Mutating a minibinder against a CarboxypepD_reg-like domain

The target was a CarboxypepD_reg-like domain-containing protein from Marinilabiliales.

Target sequence: MKIYTIIALLLLIFNQNLNGQNRMIHGRIITEDLEELPGVWIQNRDTLLIGKTDLNGYFKIEIPPETNKLLLSFIGMEWTIINLKQNCDIIEVVMMYDVIYDFMASRKVNRLRLKRFKELPKLHRAAYENGIFLTEEQCYVQDFNLN

Starting minibinder: MSQEEAKRKKEELQRIFREIRKKYKISNEEVREMKKAITLLAIAVLDEESRDLLGEFEEEKKKFKGKRRELLDELKRRFMEVKEQ

A model of the two together, with the target as the first chain:
């Protein structure tokens, strides 16, 4: 009786610790042209570098359970902020080019950027249909940041 | 290289690229066409694992002429200065 009670308590404690363990997430990052994007920095909320994409645009990182937001950055690309969903671990992202709009007011620039931003789910599906992505839909919610 | 040093170098590369892009007045389409060359240089500075990335950059640069080639030559020079810090 006492030994079974101790074992049950240890199993409960062990199970609770497993639920708080790090997540392994992996995926691929590509451009709006559906081309792989190597060397993308993956940073947490505190701007700590936690991973980079490889030469084929793939990454695999371990994140603590409280990490729910990632910053993706690369030279010539818009800074990309994604909010992770907890029920999927394959994170595949189309990054927008950092387009310069000469002689435009910020409001018009942001409207044009928003139009491209709203097309990203279609590009994601196109990447899936072309065998570039494994997922048909985004496993995250992406922020749209005003300039 | 330390994480802080790598972050500083990456930020410096981004600043250099913006300056050079303005200097040469290249279009957004031209930047997209040069993406591979720019990527190779950035990785060559920031990645500690060796591969002949500069050789690959030189092959990719051959696709470009005129001010685009001049831009890539200046970008390489400025990026390699950052690498040597």
């Amino acid at each position: 009786m006492k030994i079974y009670t101790i074992i049950a308590l240890l199993l409960l404690i062990f199970n609770q610790n497993l639920n708080g363990q790090n997540r392994m997430i992996h995926g691929r990052i590509i451009t709006e042209d559906l081309e792989e994007l190597p060397g993308v920095w993956i940073q947490n909320r505190d701007t700590l570098l936690i991973g980079k994409t490889d030469l084929n645009g793939y990454f695999k990182i371990e994140i603590p359970p409280e990490t729910n937001k990632l910053l993706l950055s690369f030279i010539g690309m818009e800074w990309t902020i994604i909010n992770l969903k907890q029920n999927c671990d394959i994170i595949e992202v189309v990054m927008m080019y950092d387009v310069i709009y000469d002689f435009m007011a910020s409001r018009k620039v942001n409207r044009l950027r928003l139009k491209r931003f709203k097309e990203l789910p279609k590009l994601h599906r196109a990447a899936y249909e072309n065998g570039i992505f494994l997922t048909e839909e985004q496993c995250y919610v992406q922020d749209f940041n005003l300039n | 290289m330390s994480q802080e040093e790598a972050k500083r170098k990456k930020e410096e590369l981004q600043r250099i690229f913006r300056e050079i892009r303005k200097k040469y007045k290249i279009s957004n389409e031209e930047v997209r066409e040069m993406k591979k060359a720019i990527t190779l240089l950035a990785i060559a500075v920031l990645d500690e694992e060796s591969r002949d990335l500069l050789g690959e950059f030189e092959e990719e640069k051959k696709k470009f002429k005129g001010k685009r080639r001049e831009l890539l030559d200046e970008l390489k020079r400025r990026f390699m200065e950052v690498k040597e810090q």

All structures and binding changes described here were computed, not measured in the lab.

The first candidate carried Q3E in binder helix 1. If this mutation were made, predicted binding would probably be about the same. Glutamine had rested against target L48 and L49 and hydrogen-bonded to the L49 backbone. Glutamate kept only the bond, suggesting that the packing mattered little. The starting design remained the reference, the best design so far, from which each candidate was made and against which it was judged.

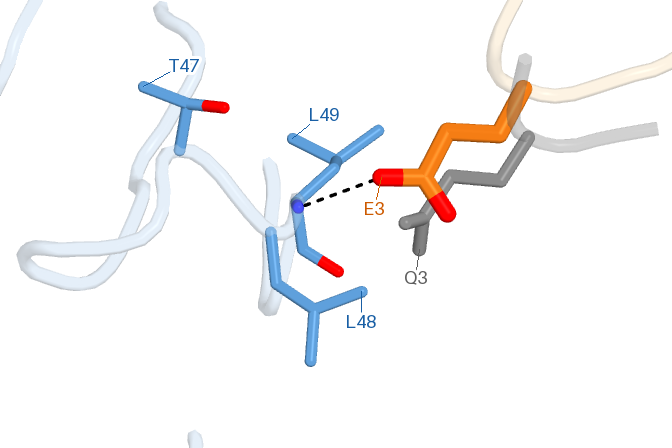
Binder Q3E beside target T47, L48 and L49, with the old side chain gray, the new one orange and the target residues blue. Each close-up shows one of several predicted models, with close polar atoms joined by dashes; the description keeps to bonds found in a majority of the models.

For K10T in helix 1 together with T39Y in helix 2, the computed verdict was strongly unfavorable. Binder K10 had lain against target W41 and S73, hydrogen-bonding to the serine, while T39 had touched target P38 and F74. The candidate could not be placed reliably on the target, and neither mutation could be blamed alone.

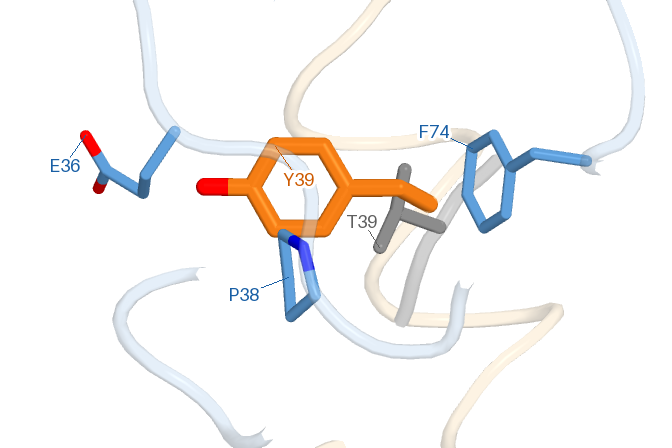
Binder T39Y with target E36, P38 and F74.

According to the predictions, K10F appeared to compromise binding severely. Again, no dependable binding arrangement emerged. A phenylalanine ring might seem a good partner for target W41, but it cannot replace the lysine's hydrogen bond to target S73, which may have been part of the problem.

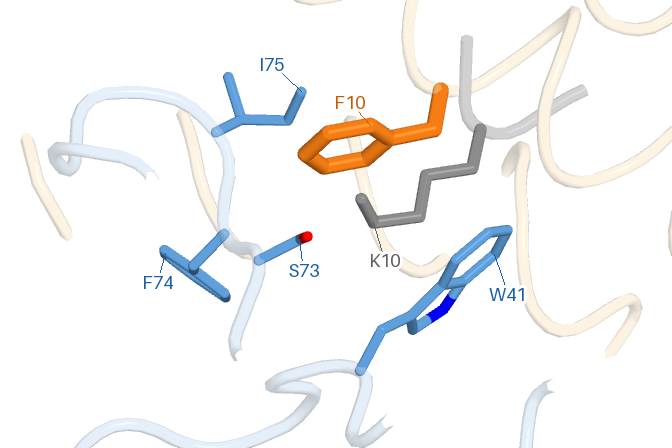
Binder K10F with target W41, S73, F74 and I75.

I20L, in helix 1, was likely a wash for predicted binding. Neither isomer made lasting contact with the target. A new contact between binder D47 and target K52 brought no clear benefit, and the reference was unchanged.

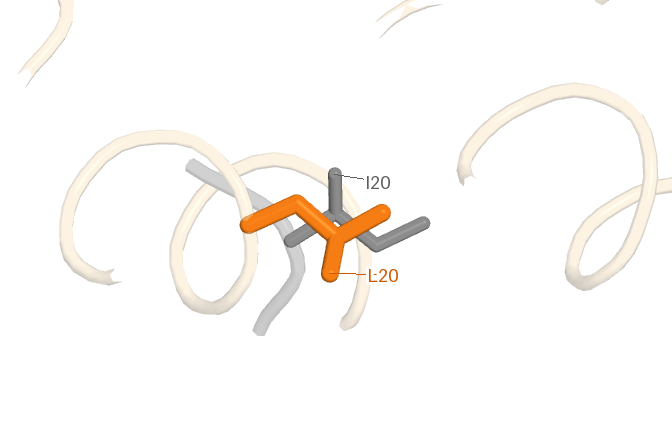
Binder I20L, with no target residue close enough to be drawn.

If T39S were made, binding would be expected to improve. Serine, which keeps threonine's hydroxyl but lacks its methyl group, stayed against target F74 and gave up P38. Meanwhile, binder K35 gained contact with target L37 and a hydrogen bond to the backbone of target E36. The smaller side chain may have let helix 2 settle more comfortably against these loops. This candidate became the reference.

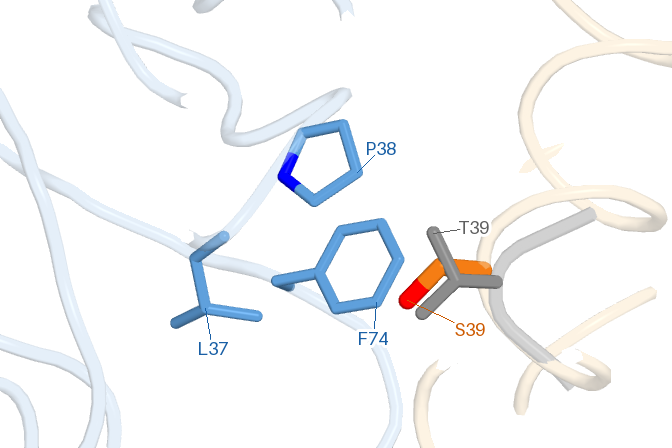
Binder T39S with target L37, P38 and F74.

Turning to A6L in helix 1, the computed verdict was strongly unfavorable. Leucine touched target W41, as alanine had, but three polar links disappeared: binder K7 to target T47, binder R32 to target D33, and binder K35 to the target E36 backbone. That lysine paired with target E35 instead. Extra bulk against the tryptophan may have displaced the binder.

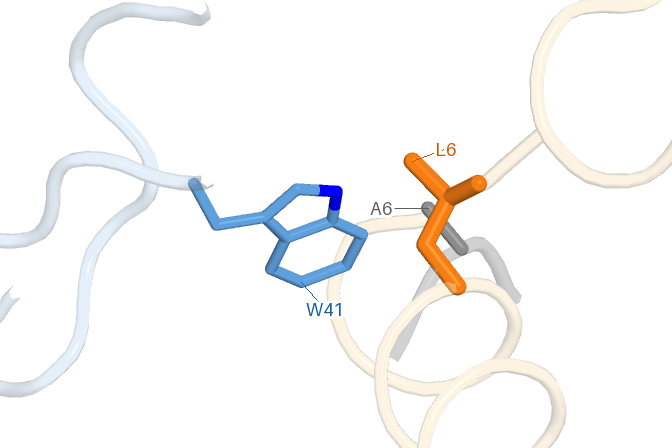
Binder A6L with target W41.

In the predictions, A6V appeared to weaken binding greatly. Valine also met target W41, but binder R32 again lost its salt bridge, and binder K35 again traded target E36 for E35. Even a modest enlargement seemed too much, and valine's poor fit to helices may have added to the cost.

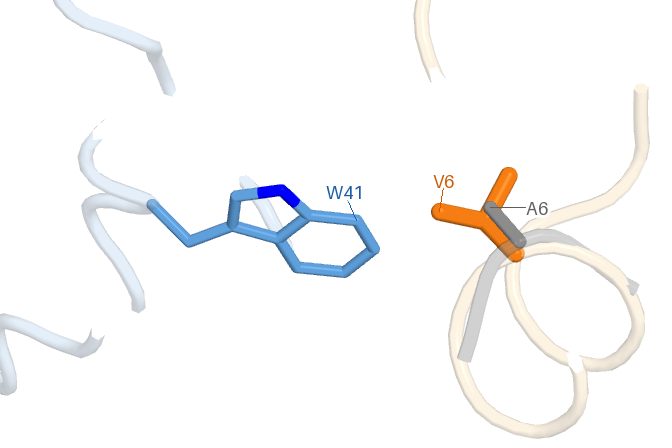
Binder A6V with target W41.

N28S, in helix 2, was predicted to be a major setback. Serine preserved the contact with target V99 but lost asparagine's hydrogen bond to the backbone of target I100. It was probably too short to reach, which suggested that this bond was an important anchor.

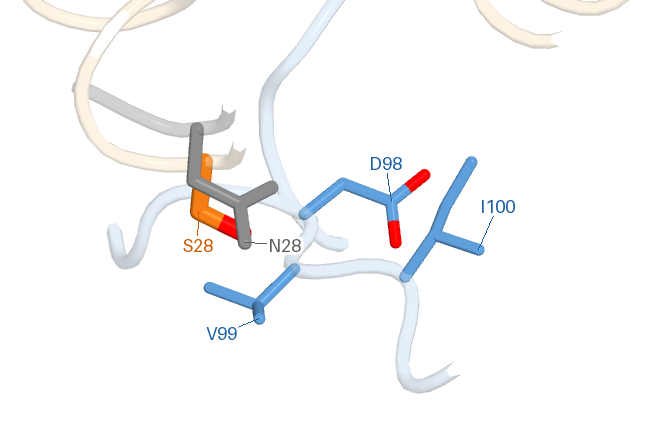
Binder N28S with target D98, V99 and I100.

If A6Y were made, modelled binding would probably be badly compromised. Tyrosine kept the contact with target W41, added a hydrogen bond to it and reached target L49, while binder K35 shifted from target E36 to E35. The added local contacts did not rescue it, consistent with a need for a small residue at position 6.

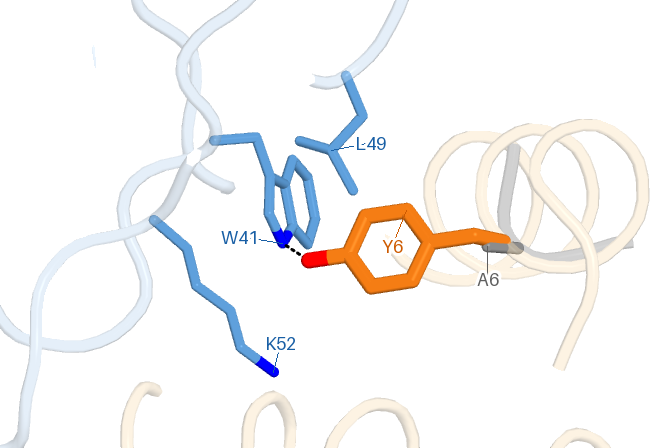
Binder A6Y with target W41, L49 and K52.

For K10L, the predicted effect on binding was very unfavorable. Leucine still lay against target W41 but lost both the packing and the hydrogen bond with target S73. Binder A42 also left target F74, and a new salt bridge from binder R18 to target D98 did not compensate. Lysine apparently suited this site by combining a long hydrocarbon stem with a polar tip.

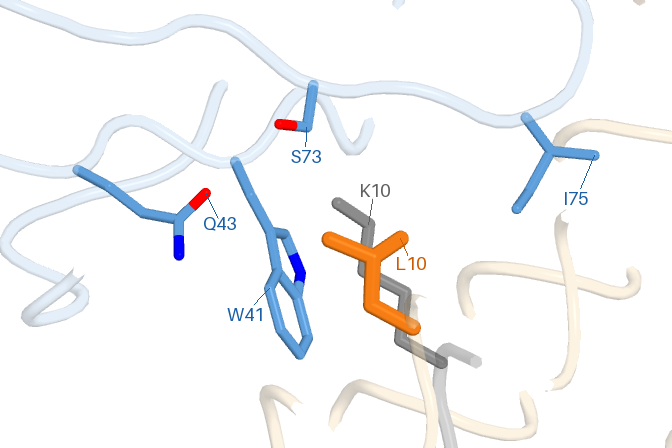
Binder K10L with target W41, Q43, S73 and I75.

As computed, R32V in helix 2 appeared to damage binding severely. Arginine had formed a salt bridge with target D33 and leaned on target Y97. With valine, the binder's position became uncertain, plausibly because a short, uncharged side chain could not fill both roles.

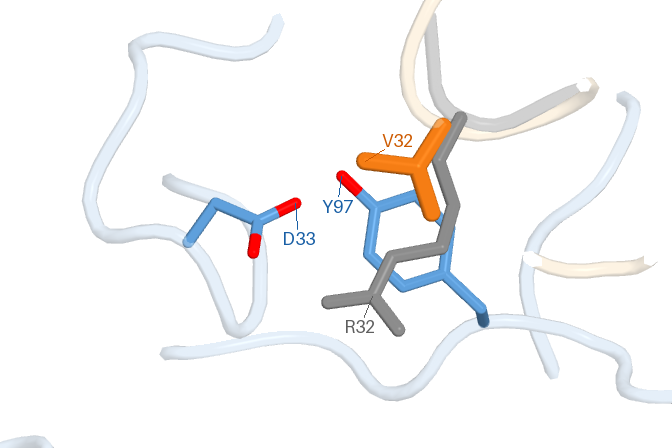
Binder R32V with target D33 and Y97.

S39G was likely a large setback for predicted binding. Glycine only grazed target F74, where serine had packed, and binder A42 lost that ring too. Binder K35 left target E36 and L37 for E35, while binder K10 gained a hydrogen bond to target Q43. Trimming threonine had helped, but removing the side chain probably cost too much packing and may have loosened the helix.

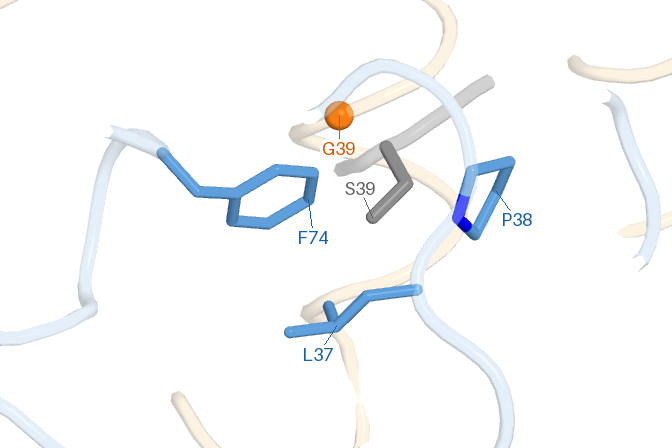
Binder S39G with target L37, P38 and F74.

If K7P were made in helix 1, binding would be expected to suffer greatly. The lysine's hydrogen bond to target T47 vanished, and proline scarcely reached target W41. Binder Q3 lost its packing against target L49, although binder R18 paired with target D98. Proline lacks a backbone amide hydrogen and may also have distorted the helix.

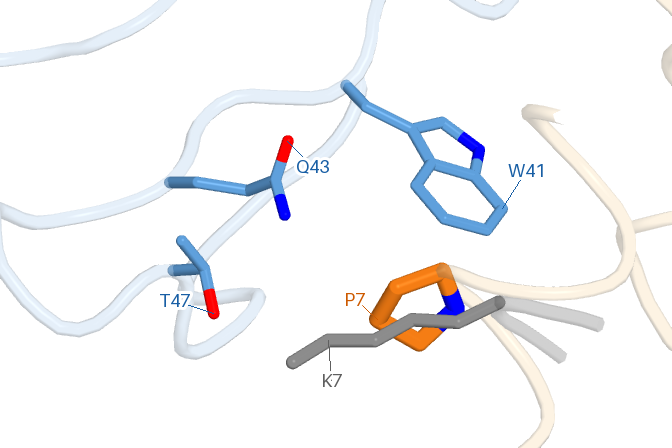
Binder K7P with target W41, Q43 and T47.

Looking at F17V in helix 1, the computed verdict was strongly unfavorable. Phenylalanine had covered target I75 and G76, whereas valine reached only I75, and binder K35 lost its bond to the target E36 backbone. Glycine leaves a loop's backbone exposed, and a broad ring probably covered that surface better.

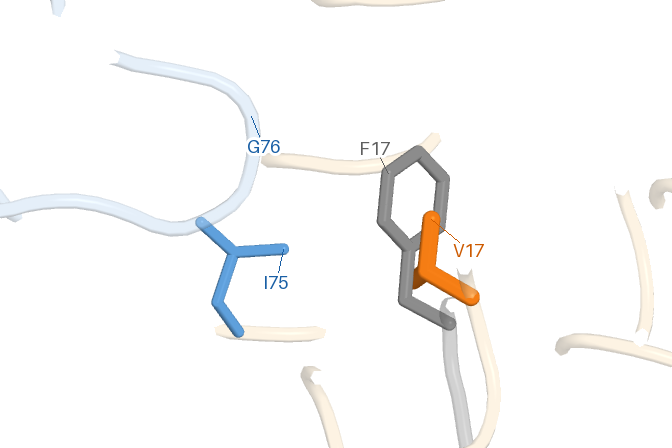
Binder F17V with target I75 and G76.

According to the predictions, I38S in helix 2 appeared to compromise binding, though not drastically. Both residues merely brushed target I75, so direct contact did not explain the result. Binder A42 gained contact with I75, but binder R32 lost its salt bridge to target D33, hinting at an indirect effect on how the helix sat.

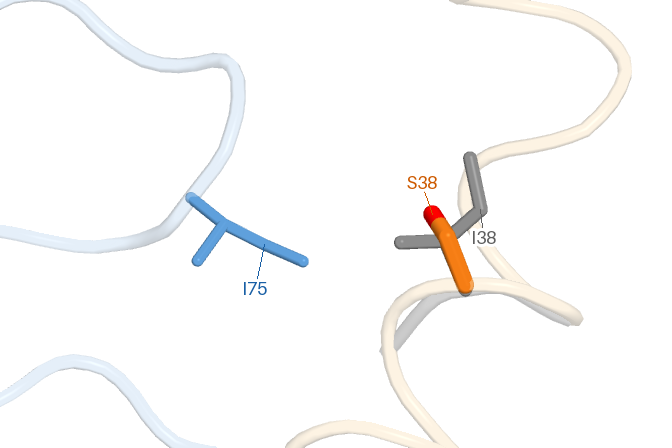
Binder I38S with target I75.

Q14E, in helix 1, was likely an improvement in predicted binding. Glutamine had rested on target I75, while glutamate made only glancing contact with target I75 and W79. The mutation added a negative charge but no new salt bridge, and the contacts did not explain the gain. The reference now carried T39S and Q14E.

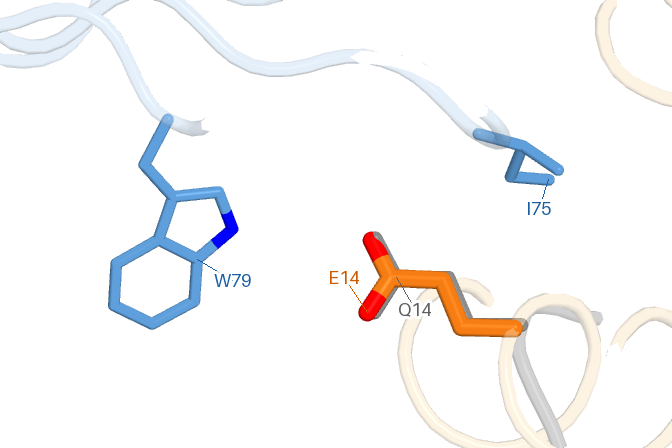
Binder Q14E with target I75 and W79.

If R21F in helix 1 and A42E in helix 2 were made together, predicted binding would probably be much weaker. Phenylalanine kept arginine's contact with target I100 but not its hydrogen bond to the target D98 backbone. Glutamate kept alanine's contact with target F74, reached I75 and bonded to its backbone. Elsewhere, binder F79 met target I75, but binder K10 lost its bond to target S73 and binder L53 left target L55. The lost bonds may have outweighed the gains, though neither mutation was tested alone.

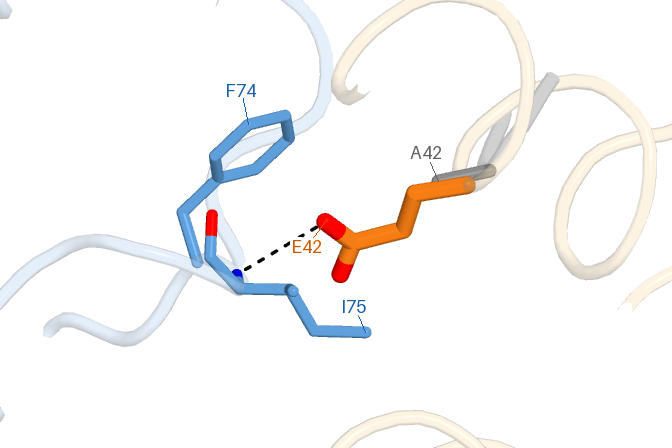
Binder A42E with target F74 and I75.

For F17Y combined with K35Q in helix 2, the computed verdict was favorable. Tyrosine covered target I75 and G76, where phenylalanine in the current reference touched only I75. Lysine had contacted target T31 and bonded to the E36 backbone; glutamine instead bonded to the target I75 backbone and lay against M77 and Y97. Binder A42 and I43 gained contacts with target I75 and F74, respectively, while binder Q3 left target L48. The pair seemed to concentrate contacts on the loop around I75, although the credit could not be divided. Both mutations joined the reference.

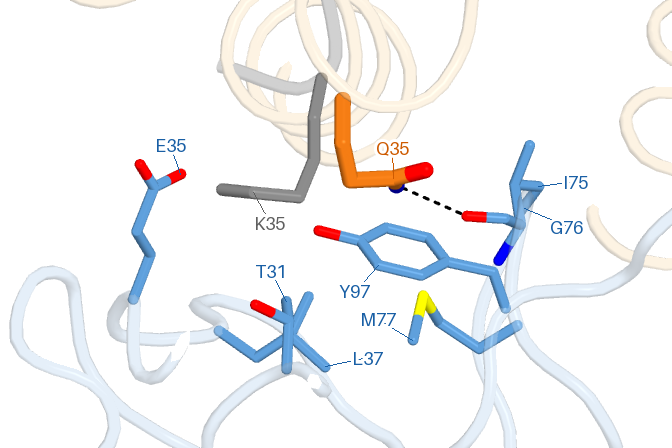
Binder K35Q with target T31, E35, L37, I75, G76, M77 and Y97.

As modelled, I43Y in helix 2 appeared to be neutral. Tyrosine retained the contacts with target P38 and G39 but lost F74. New packing of binder Q3, N28 and Q35 against target L48, I100 and G76, respectively, may have offset that loss. The mutation was not kept.

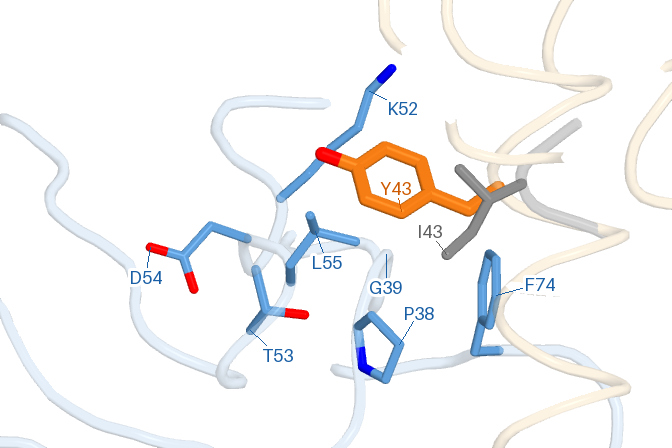
Binder I43Y with nearby target residues, including P38, G39, K52 and F74.

The best design overall carried Q14E, F17Y, K35Q and T39S. It was predicted to bind far better than the starting design, with a confidently modelled interface.

Final sequence: MSQEEAKRKKEELERIYREIRKKYKISNEEVREMQKAISLLAIAVLDEESRDLLGEFEEEKKKFKGKRRELLDELKRRFMEVKEQ

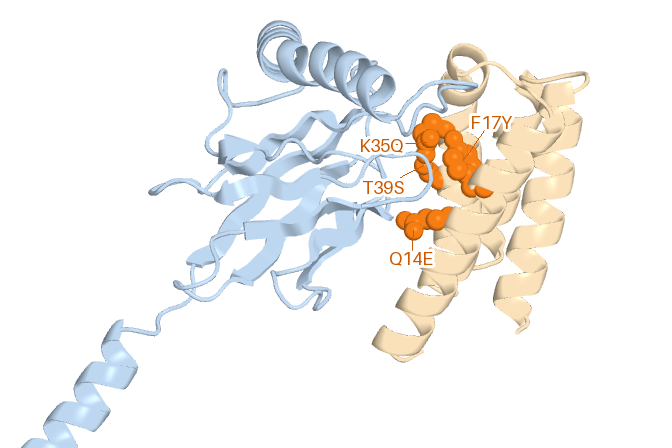
The whole final complex, with the target pale blue, the binder pale orange and the side chains that differ from the start shown as orange spheres.

The predictions favored a binder that gathered helices 1 and 2 around the target's largely hydrophobic loop from F74 to M77. This meant an aromatic ring at binder position 17, with tyrosine favored alongside a backbone-bonding glutamine at 35, and nonpolar packing from binder L13, A42 and I43. Serine was the best residue tried at 39, while glutamate at 14 and isoleucine at 38 were preferred for less clear reasons.

Around target W41, the predictions favored a small alanine at binder position 6 and lysines at 7 and 10, able to pack against the ring while bonding to target T47 and S73. Along target Y97 to I100, they favored polar side chains with enough reach: binder N28 for the I100 backbone, binder R32 for Y97 and a salt bridge to target D33, and, less certainly, binder R21 for the D98 backbone.

Binder positions 3, 20 and 43 tolerated the one substitution tried at each. The predictions disfavored bulk at 6, proline at 7, hydrophobic replacements at 10 and 32, shorter side chains at 17 and 28, and glycine at 39.